# Nanobody replacements against a bacterial MmcQ-like protein

The target is a bacterial MmcQ-like protein.

Target sequence: MNTQQAKDLCNSFPAAVEALHGPPSNILTYTVGGKHFAWFKTSEPEQWRFSFRATPERFLELTGMPGVKPARFMARYHWVTIVNVRAFPEDYLRELVQWSYERALASLSKTRQRALLAAIQA

Starting nanobody, numbered sequentially along the chain: QVQLVQSGGGLVQAGGSLRLSCAASVRLYDILGMGWYRQAPGKQRELVADILLDGVLYYADSGKGRFTISRDNAKNTVYLQMNRLKPEDTAVYYCHAIVFSDDGTNAWGQGTQVTVSS

This is the structural model for those sequences.
Amino acid sequence: MNTQQAKDLCNSFPAAVEALHGPPSNILTYTVGGKHFAWFKTSEPEQWRFSFRATPERFLELTGMPGVKPARFMARYHWVTIVNVRAFPEDYLRELVQWSYERALASLSKTRQRALLAAIQA
Amino acid sequence: QVQLVQSGGGLVQAGGSLRLSCAASVRLYDILGMGWYRQAPGKQRELVADILLDGVLYYADSGKGRFTISRDNAKNTVYLQMNRLKPEDTAVYYCHAIVFSDDGTNAWGQGTQVTVSS
Repeated sequence: MNTQQAKDLCNSFPAAVEALHGPPSNILTYTVGGKHFAWFKTSEPEQWRFSFRATPERFLELTGMPGVKPARFMARYHWVTIVNVRAFPEDYLRELVQWSYERALASLSKTRQRALLAAIQA
Repeated sequence: QVQLVQSGGGLVQAGGSLRLSCAASVRLYDILGMGWYRQAPGKQRELVADILLDGVLYYADSGKGRFTISRDNAKNTVYLQMNRLKPEDTAVYYCHAIVFSDDGTNAWGQGTQVTVSS
């Protein structure tokens, strides 16, 4: 998938919120209930490199792949960075981002999860 | 450029407490997070604790249960409360901002000496 398709994927999740942060971070973030599940770097170098959370097991697998590295300063949280989403298998990327979203949603209280999902159906 | 100004630190007896402060020149909402590292003589700089923009916390094992990281978004300030200090905690402590800027040299505080005597 290309960068725009990856943005569309992130925006497709229930209650997902996109937010642009300029300098000093230069990042486009995706949250659910205030919890981050993905982001893009908006500046050079490596503009539009894409980061999301993985399981500890997948973190080890992914960071051994070409064009995939630990997210800067976020390795301890098992965040990975894909330098170029066009060079990554599309179906696998959809699975990985879905999990990152579900992990972020699940980190909220059950009451908060129900409120967010109920607001969408209204 | 992010400027980080540290305060606190000094000499304390074992078992004592100190609170470190780090004030940022930007809103904490404009960075991914802030953290504290330390470096003892002859050792590599190591992570102590950090706090992310979304409030997720991490504590290294060396200070877990004794150290507490917190923030005051209105003051653009992050704190490290250190209790039950040990001589092994003696180090220079550095505040760090987690940013994606290529100008990474402005993402560190000046350093604060913490000395714990037995």

All structures and effects described here come from computation, and none from experiment.

## Around the target's Phe73, Arg76 and Tyr77

If we swap in Gly33→Leu, does the binder hold the target any differently?

Prediction: Yes, it loses hold. Gly33, in CDR1, makes no steady contact, yet with leucine there the mutant has no reliable binding pose. Lost contacts cannot explain this; perhaps the loop needs glycine's small size or flexibility. The starting design remains the parent, the best so far.

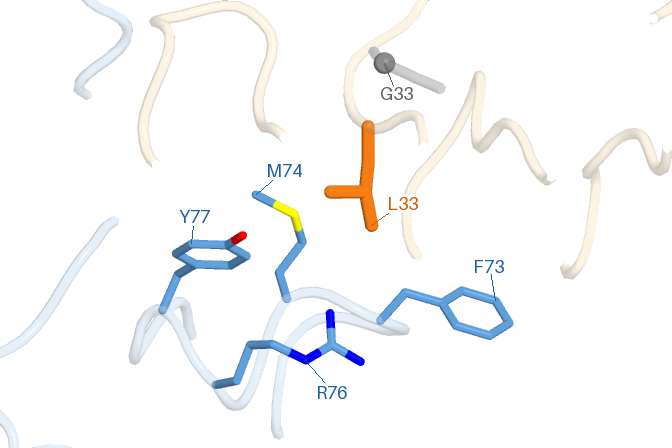
Gly33→Leu near target Phe73, Met74, Arg76 and Tyr77, with the old side chain gray, the new one orange and target residues blue. Throughout, dashed lines are the polar contacts of just the one model drawn; the text goes by what most predictions agree on, which may be fewer bonds.

With His96→Ile, would the complex be more or less stable?

Prediction: Less stable. His96, in CDR3, rests against the target's Phe73, and the mutant cannot be docked with confidence. A flat ring may suit that aromatic neighbor better than a branched chain does. The parent stays.

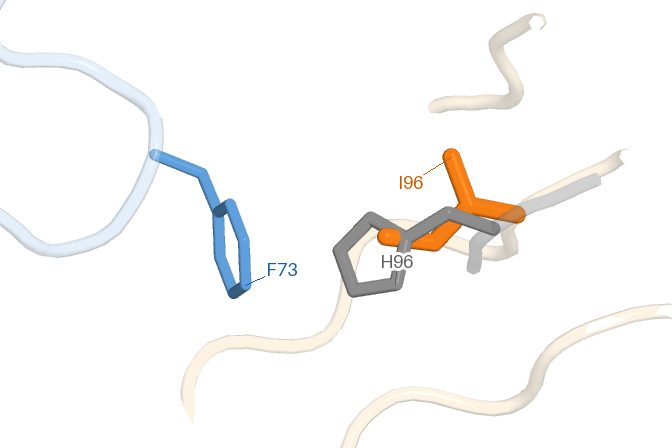
His96→Ile beside target Phe73.

How would you characterise the binding of Ile98→Pro + Ser101→Ala?

Prediction: Impaired, so neither is kept. In the parent's CDR3, Ile98 grazes the target's Phe73 and Ser101 makes a backbone hydrogen bond with its Arg72. The mutant's placement is uncertain. Proline could distort the loop, but the two effects cannot be separated.

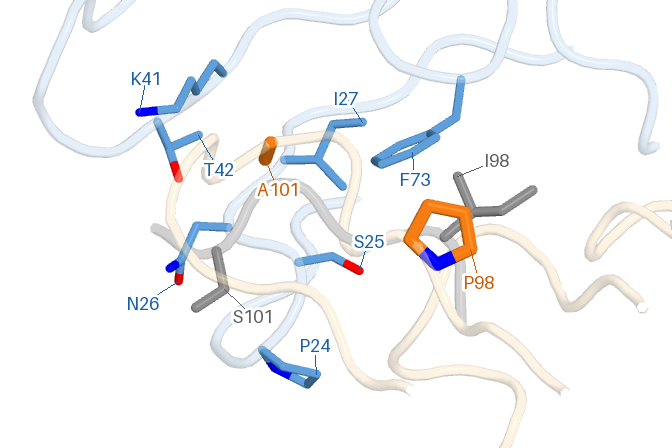
Ile98→Pro + Ser101→Ala laid onto the parent's pose, with target Pro24, Ser25, Lys41 and Phe73.

Can you tell how binding shifts, if at all, with Asp50→Phe + His96→Trp?

Prediction: It shifts sharply downward, and the pair is dropped. Asp50, in CDR2, forms a salt bridge with the target's Arg76 and a hydrogen bond with its Tyr77. Phenylalanine can do neither, while tryptophan adds bulk where His96 meets the target's Phe73. Either could account for the lack of a dependable pose.

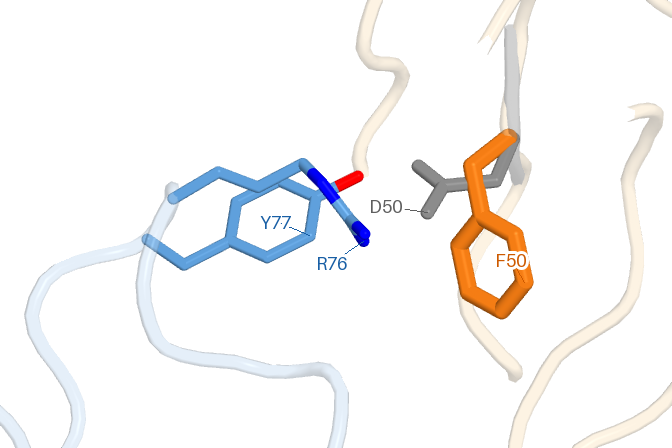
Asp50→Phe laid onto the parent's pose, beside target Arg76 and Tyr77.

## CDR3 and the surface around the target's Trp39

Does Phe100→Leu + Asp102→Gly impair binding?

Prediction: No, it improves binding, and this mutant becomes the parent. In CDR3, Phe100 lies against the target's Ile27 and Trp39, whereas leucine meets Trp39 and Lys41. Gly102 only brushes the target's Pro45, which aspartate pressed against. The binder's Tyr29 also gains a backbone hydrogen bond with target His21. A slimmer, more flexible loop may settle better, though neither replacement can claim the credit alone.

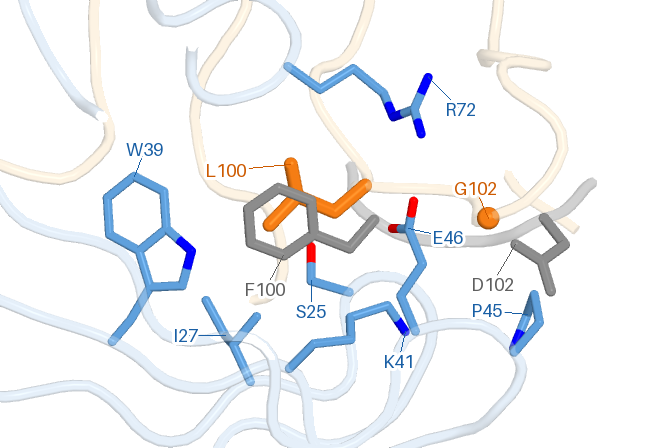
Phe100→Leu + Asp102→Gly with target Ile27, Trp39, Lys41 and Pro45.

Is Leu32→Ile + Leu52→Met expected to strengthen or weaken binding?

Prediction: To weaken it greatly, so the parent stands. Leu32 in CDR1 covers the target's Ile27 and Trp39, and Leu52 in CDR2 covers its Met74 and Tyr77. Both replacements are hydrophobic, yet no convincing pose emerges, suggesting that shape matters at one or both sites.

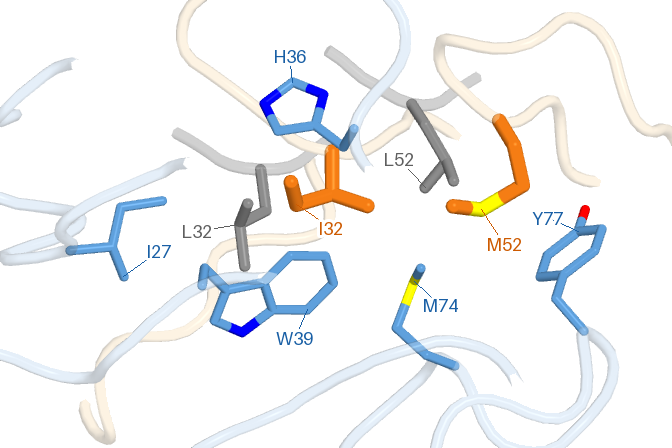
Leu32→Ile + Leu52→Met with target Ile27, Trp39, Met74 and Tyr77.

If we swap in Val99→Gly, does the binder's grip change?

Prediction: Yes, it loosens, and valine stays. Val99 in CDR3 sits against the target's Pro24; glycine merely skims Ser25 and Ile27. The binder's Leu32, Ile98 and Leu100 gain packing, but its Ile31 leaves Pro24, and its Tyr29 and Asp54 lose hydrogen bonds to target His21 and the His36 backbone, respectively. Valine probably helps seat the neighboring loops.

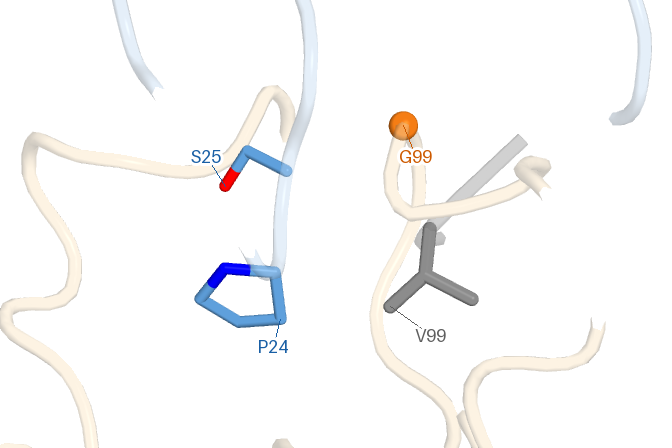
Val99→Gly beside target Pro24 and Ser25.

Would Asn106→Ser make the complex more or less stable?

Prediction: About equally stable. Both side chains at this CDR3 position touch the target's Phe73, so the contact seems not to need asparagine specifically. The parent is unchanged.

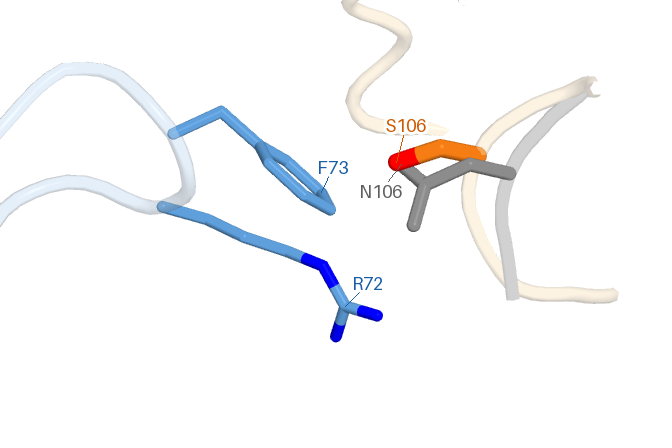
Asn106→Ser beside target Arg72 and Phe73.

## The CDR2 aspartates and the CDR3 loop

What is the binding outcome of Asp50→Gly?

Prediction: Severely impaired binding, and aspartate is retained. Glycine gives up the salt bridge to target Arg76 along with the hydrogen bond and packing with Tyr77, leaving no trustworthy pose. This replacement comes alone and adds no bulk, so the acidic side chain itself appears to be an anchor.

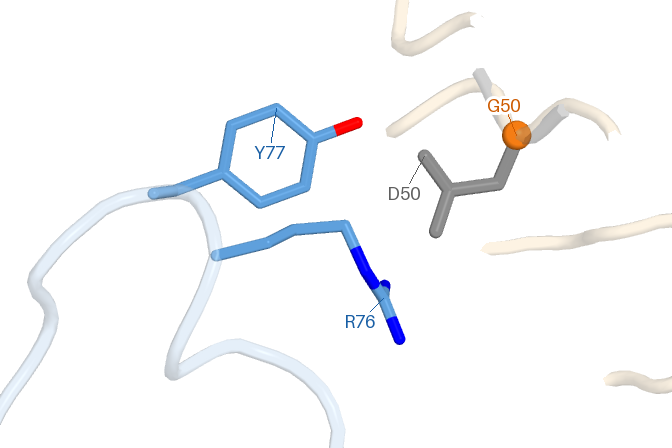
Asp50→Gly laid onto the parent's pose, beside target Arg76 and Tyr77.

How does binding shift with Asp54→Leu + Ser101→Leu?

Prediction: Far downward, and neither is adopted. Asp54, in CDR2, nestles against the target's Lys35 and His36 and hydrogen bonds with both, while Ser101 in CDR3 hardly reaches Arg72. The mutant has no well-defined pose. Losing aspartate's polar side chain is the likelier cause, though the pair cannot establish that.

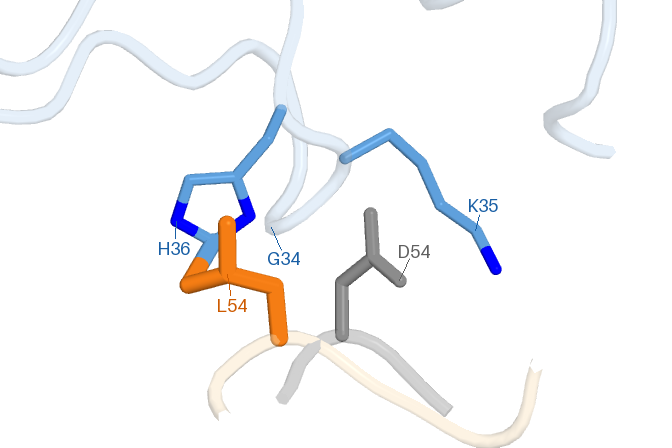
Asp54→Leu beside target Gly34, Lys35 and His36.

Does Gly104→Asn impair binding?

Prediction: No, it improves binding and gives a new parent. Gly104 in CDR3 has a glancing contact with the target's Arg72, and asparagine has no lasting contact at all. Meanwhile, the binder's Asp30 gains a backbone-to-backbone hydrogen bond with target Ser25. The benefit looks indirect, perhaps because asparagine restrains the loop.

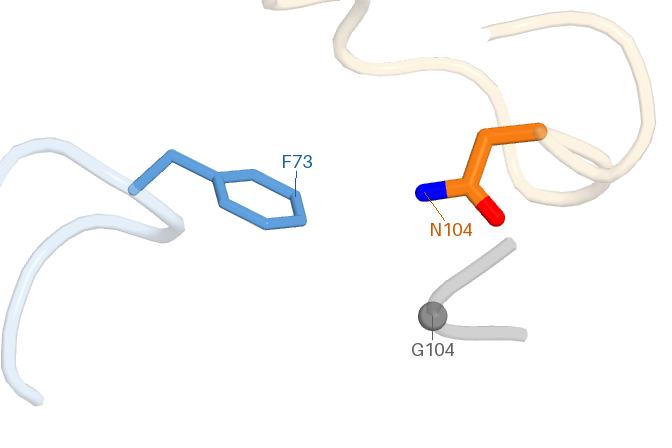
Gly104→Asn near target Phe73, with the old binder laid onto the new pose.

Should we expect Asp54→Phe to strengthen or weaken binding?

Prediction: To weaken it greatly, so the parent is kept. Phenylalanine cannot supply aspartate's side-chain hydrogen bonding at the target's Lys35 and His36, and the binder's position becomes uncertain. Like the earlier leucine mutant, this suggests a site that favors a small polar group over a hydrophobic one.

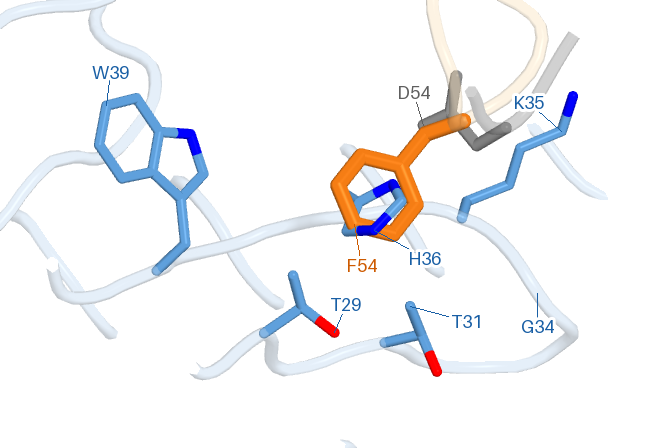
Asp54→Phe laid onto the parent's pose, with target Lys35, His36 and Trp39.

## The target's Pro24 loop and aromatic side chains

If we swap in Val26→Ile, does the binder hold on any differently?

Prediction: Yes, it loses much of its hold, and valine remains. Val26 in CDR1 leans on the target's Pro24. Isoleucine is only one carbon larger, yet no reliable pose is found. The contact alone does not explain so large a loss, though a tight fit might.

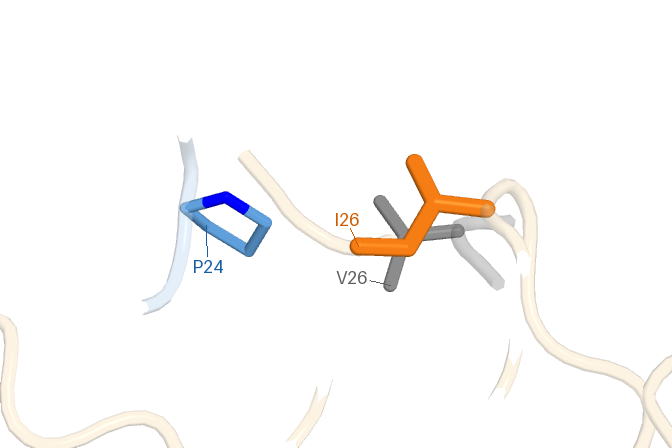
Val26→Ile beside target Pro24.

With Asp30→Asn + Asn104→Gly, would the complex be more or less stable?

Prediction: Less stable, so the parent stays. In CDR1, Asn30 trades aspartate's backbone hydrogen bonds with target Ser25 for a hydrogen bond and packing with His21. Gly104 lightly touches the target's Arg72 and Phe73. The pose moves: the binder's Asp54 gains a salt bridge with target Arg53, and its Leu32 and Ile98 gain packing, but its Val2 and Val26 leave Pro24 and its Tyr29 loses the His21 bond. Because this mutant also undoes the favorable Gly104→Asn, Asn30 cannot simply be blamed.

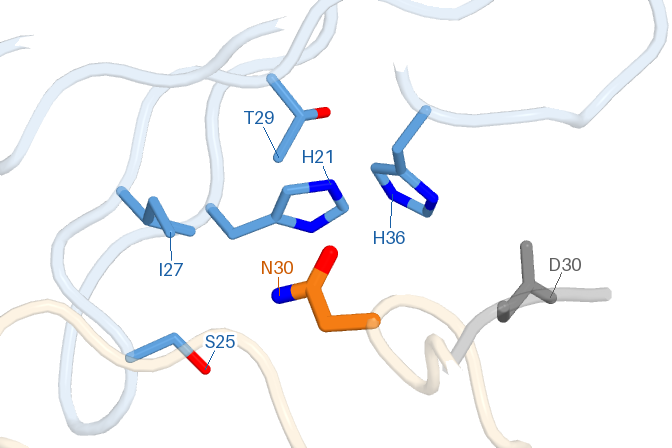
Asp30→Asn with target His21, Ser25 and Ile27, the old binder laid onto the new pose.

How would you describe the binding of Ile31→Leu + Asp54→Leu?

Prediction: Heavily impaired, and both are discarded. In the parent, Ile31 of CDR1 contacts the target's Pro24 and Asp54 bonds with its Lys35 and His36. The mutant cannot be placed with assurance. It fits the pattern of hydrophobic replacements at position 54, leaving the effect of Leu31 unknown.

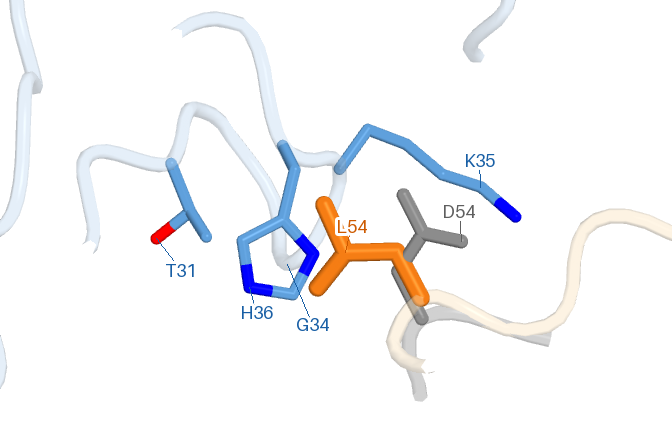
Asp54→Leu laid onto the parent's pose, with target Gly34, Lys35 and His36.

Which way, if any, does binding shift with Ile31→Lys + Leu32→Ile?

Prediction: Downward, and the parent is retained. Lys31 gives up isoleucine's contact with the target's Pro24, while Ile32 keeps Trp39 but exchanges Ile27 for Met74. In the altered pose, the binder's Leu100 reaches target Ile27 and its Asp103 forms a salt bridge with Lys41. However, its Val2 and Val26 again leave Pro24, and its Tyr29 loses the His21 bond. The new contacts apparently cannot make up for releasing that loop.

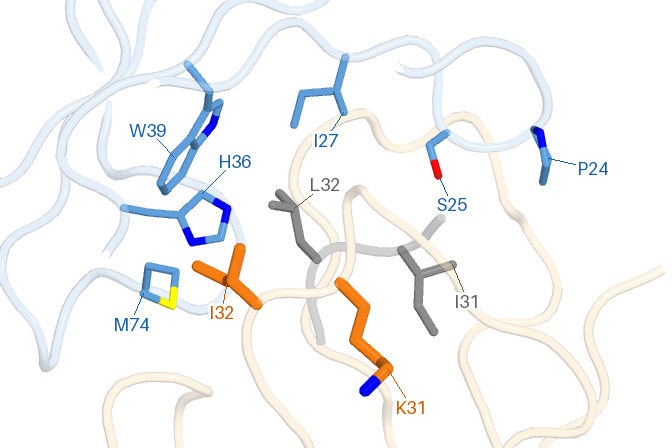
Ile31→Lys + Leu32→Ile with target Pro24, Ile27, Trp39 and Met74.

Does Val56→Thr + Asn106→Glu impair binding?

Prediction: No, it improves binding, and both are carried forward. Thr56 in CDR2 keeps valine's contact with the target's Tyr77, with a similar shape but more polarity. Glu106 in CDR3 lies against target Phe73, which Asn106 no longer touches steadily in this parent. The binder's Val99 gains a backbone hydrogen bond with target Ser25, its Leu100 shifts its packing from Lys41 to Arg72, and its Asp54 loses one hydrogen bond to His36. CDR3 may be better seated, but neither replacement is tested alone.

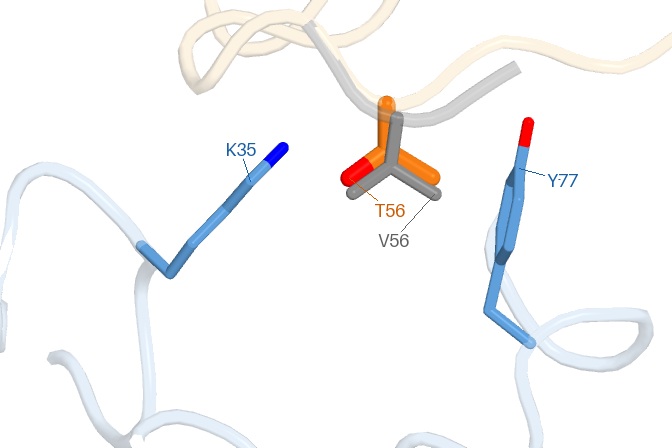
Val56→Thr beside target Lys35 and Tyr77.

## What the target wants from a binder

The best design carries Val56→Thr + Phe100→Leu + Asp102→Gly + Gly104→Asn + Asn106→Glu. It is predicted to bind far better than the start, with a confidently modelled interface.

Final sequence: QVQLVQSGGGLVQAGGSLRLSCAASVRLYDILGMGWYRQAPGKQRELVADILLDGTLYYADSGKGRFTISRDNAKNTVYLQMNRLKPEDTAVYYCHAIVLSGDNTEAWGQGTQVTVSS

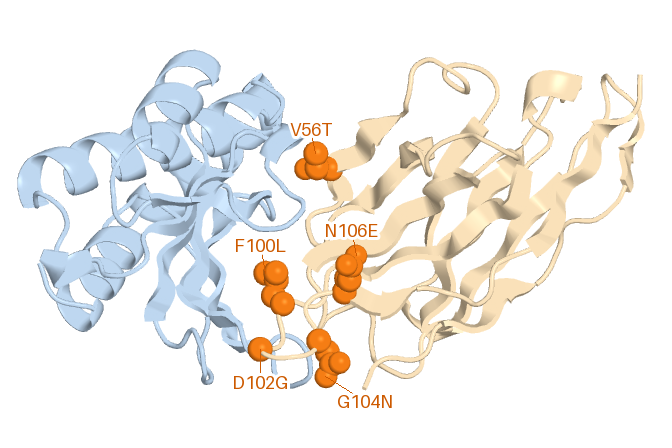
The whole final complex, with the target pale blue, the binder pale orange and side chains that differ from the start as orange spheres.

The predictions favor two aspartates in the binder's CDR2: Asp50 facing the target's Arg76 and Tyr77, and Asp54 facing its Lys35 and His36. Around them, binder Leu47, Leu52, Thr56 and Tyr58 cover the target's Met74, Arg76 and Tyr77.

They also favor close hydrophobic contact with the target's Pro24 from binder Val2, Val26, Ile31 and Val99, supported by backbone hydrogen bonds with target His21 and Ser25. The target's Trp39 takes the binder's Leu32 and Leu100, and its Phe73 takes His96 and Ile98, with some latitude at position 106. Away from the main contacts, the preferred CDR3 has Asn104, along with the Gly102 that arrives with Leu100.

The predictions argue against removing either CDR2 aspartate, enlarging the binder's Gly33 or Val26, stripping its Val99 or replacing its His96. Even a conservative hydrophobic replacement can be costly, and mutants that gain a salt bridge while loosening their contact with the target's Pro24 are expected to bind more weakly.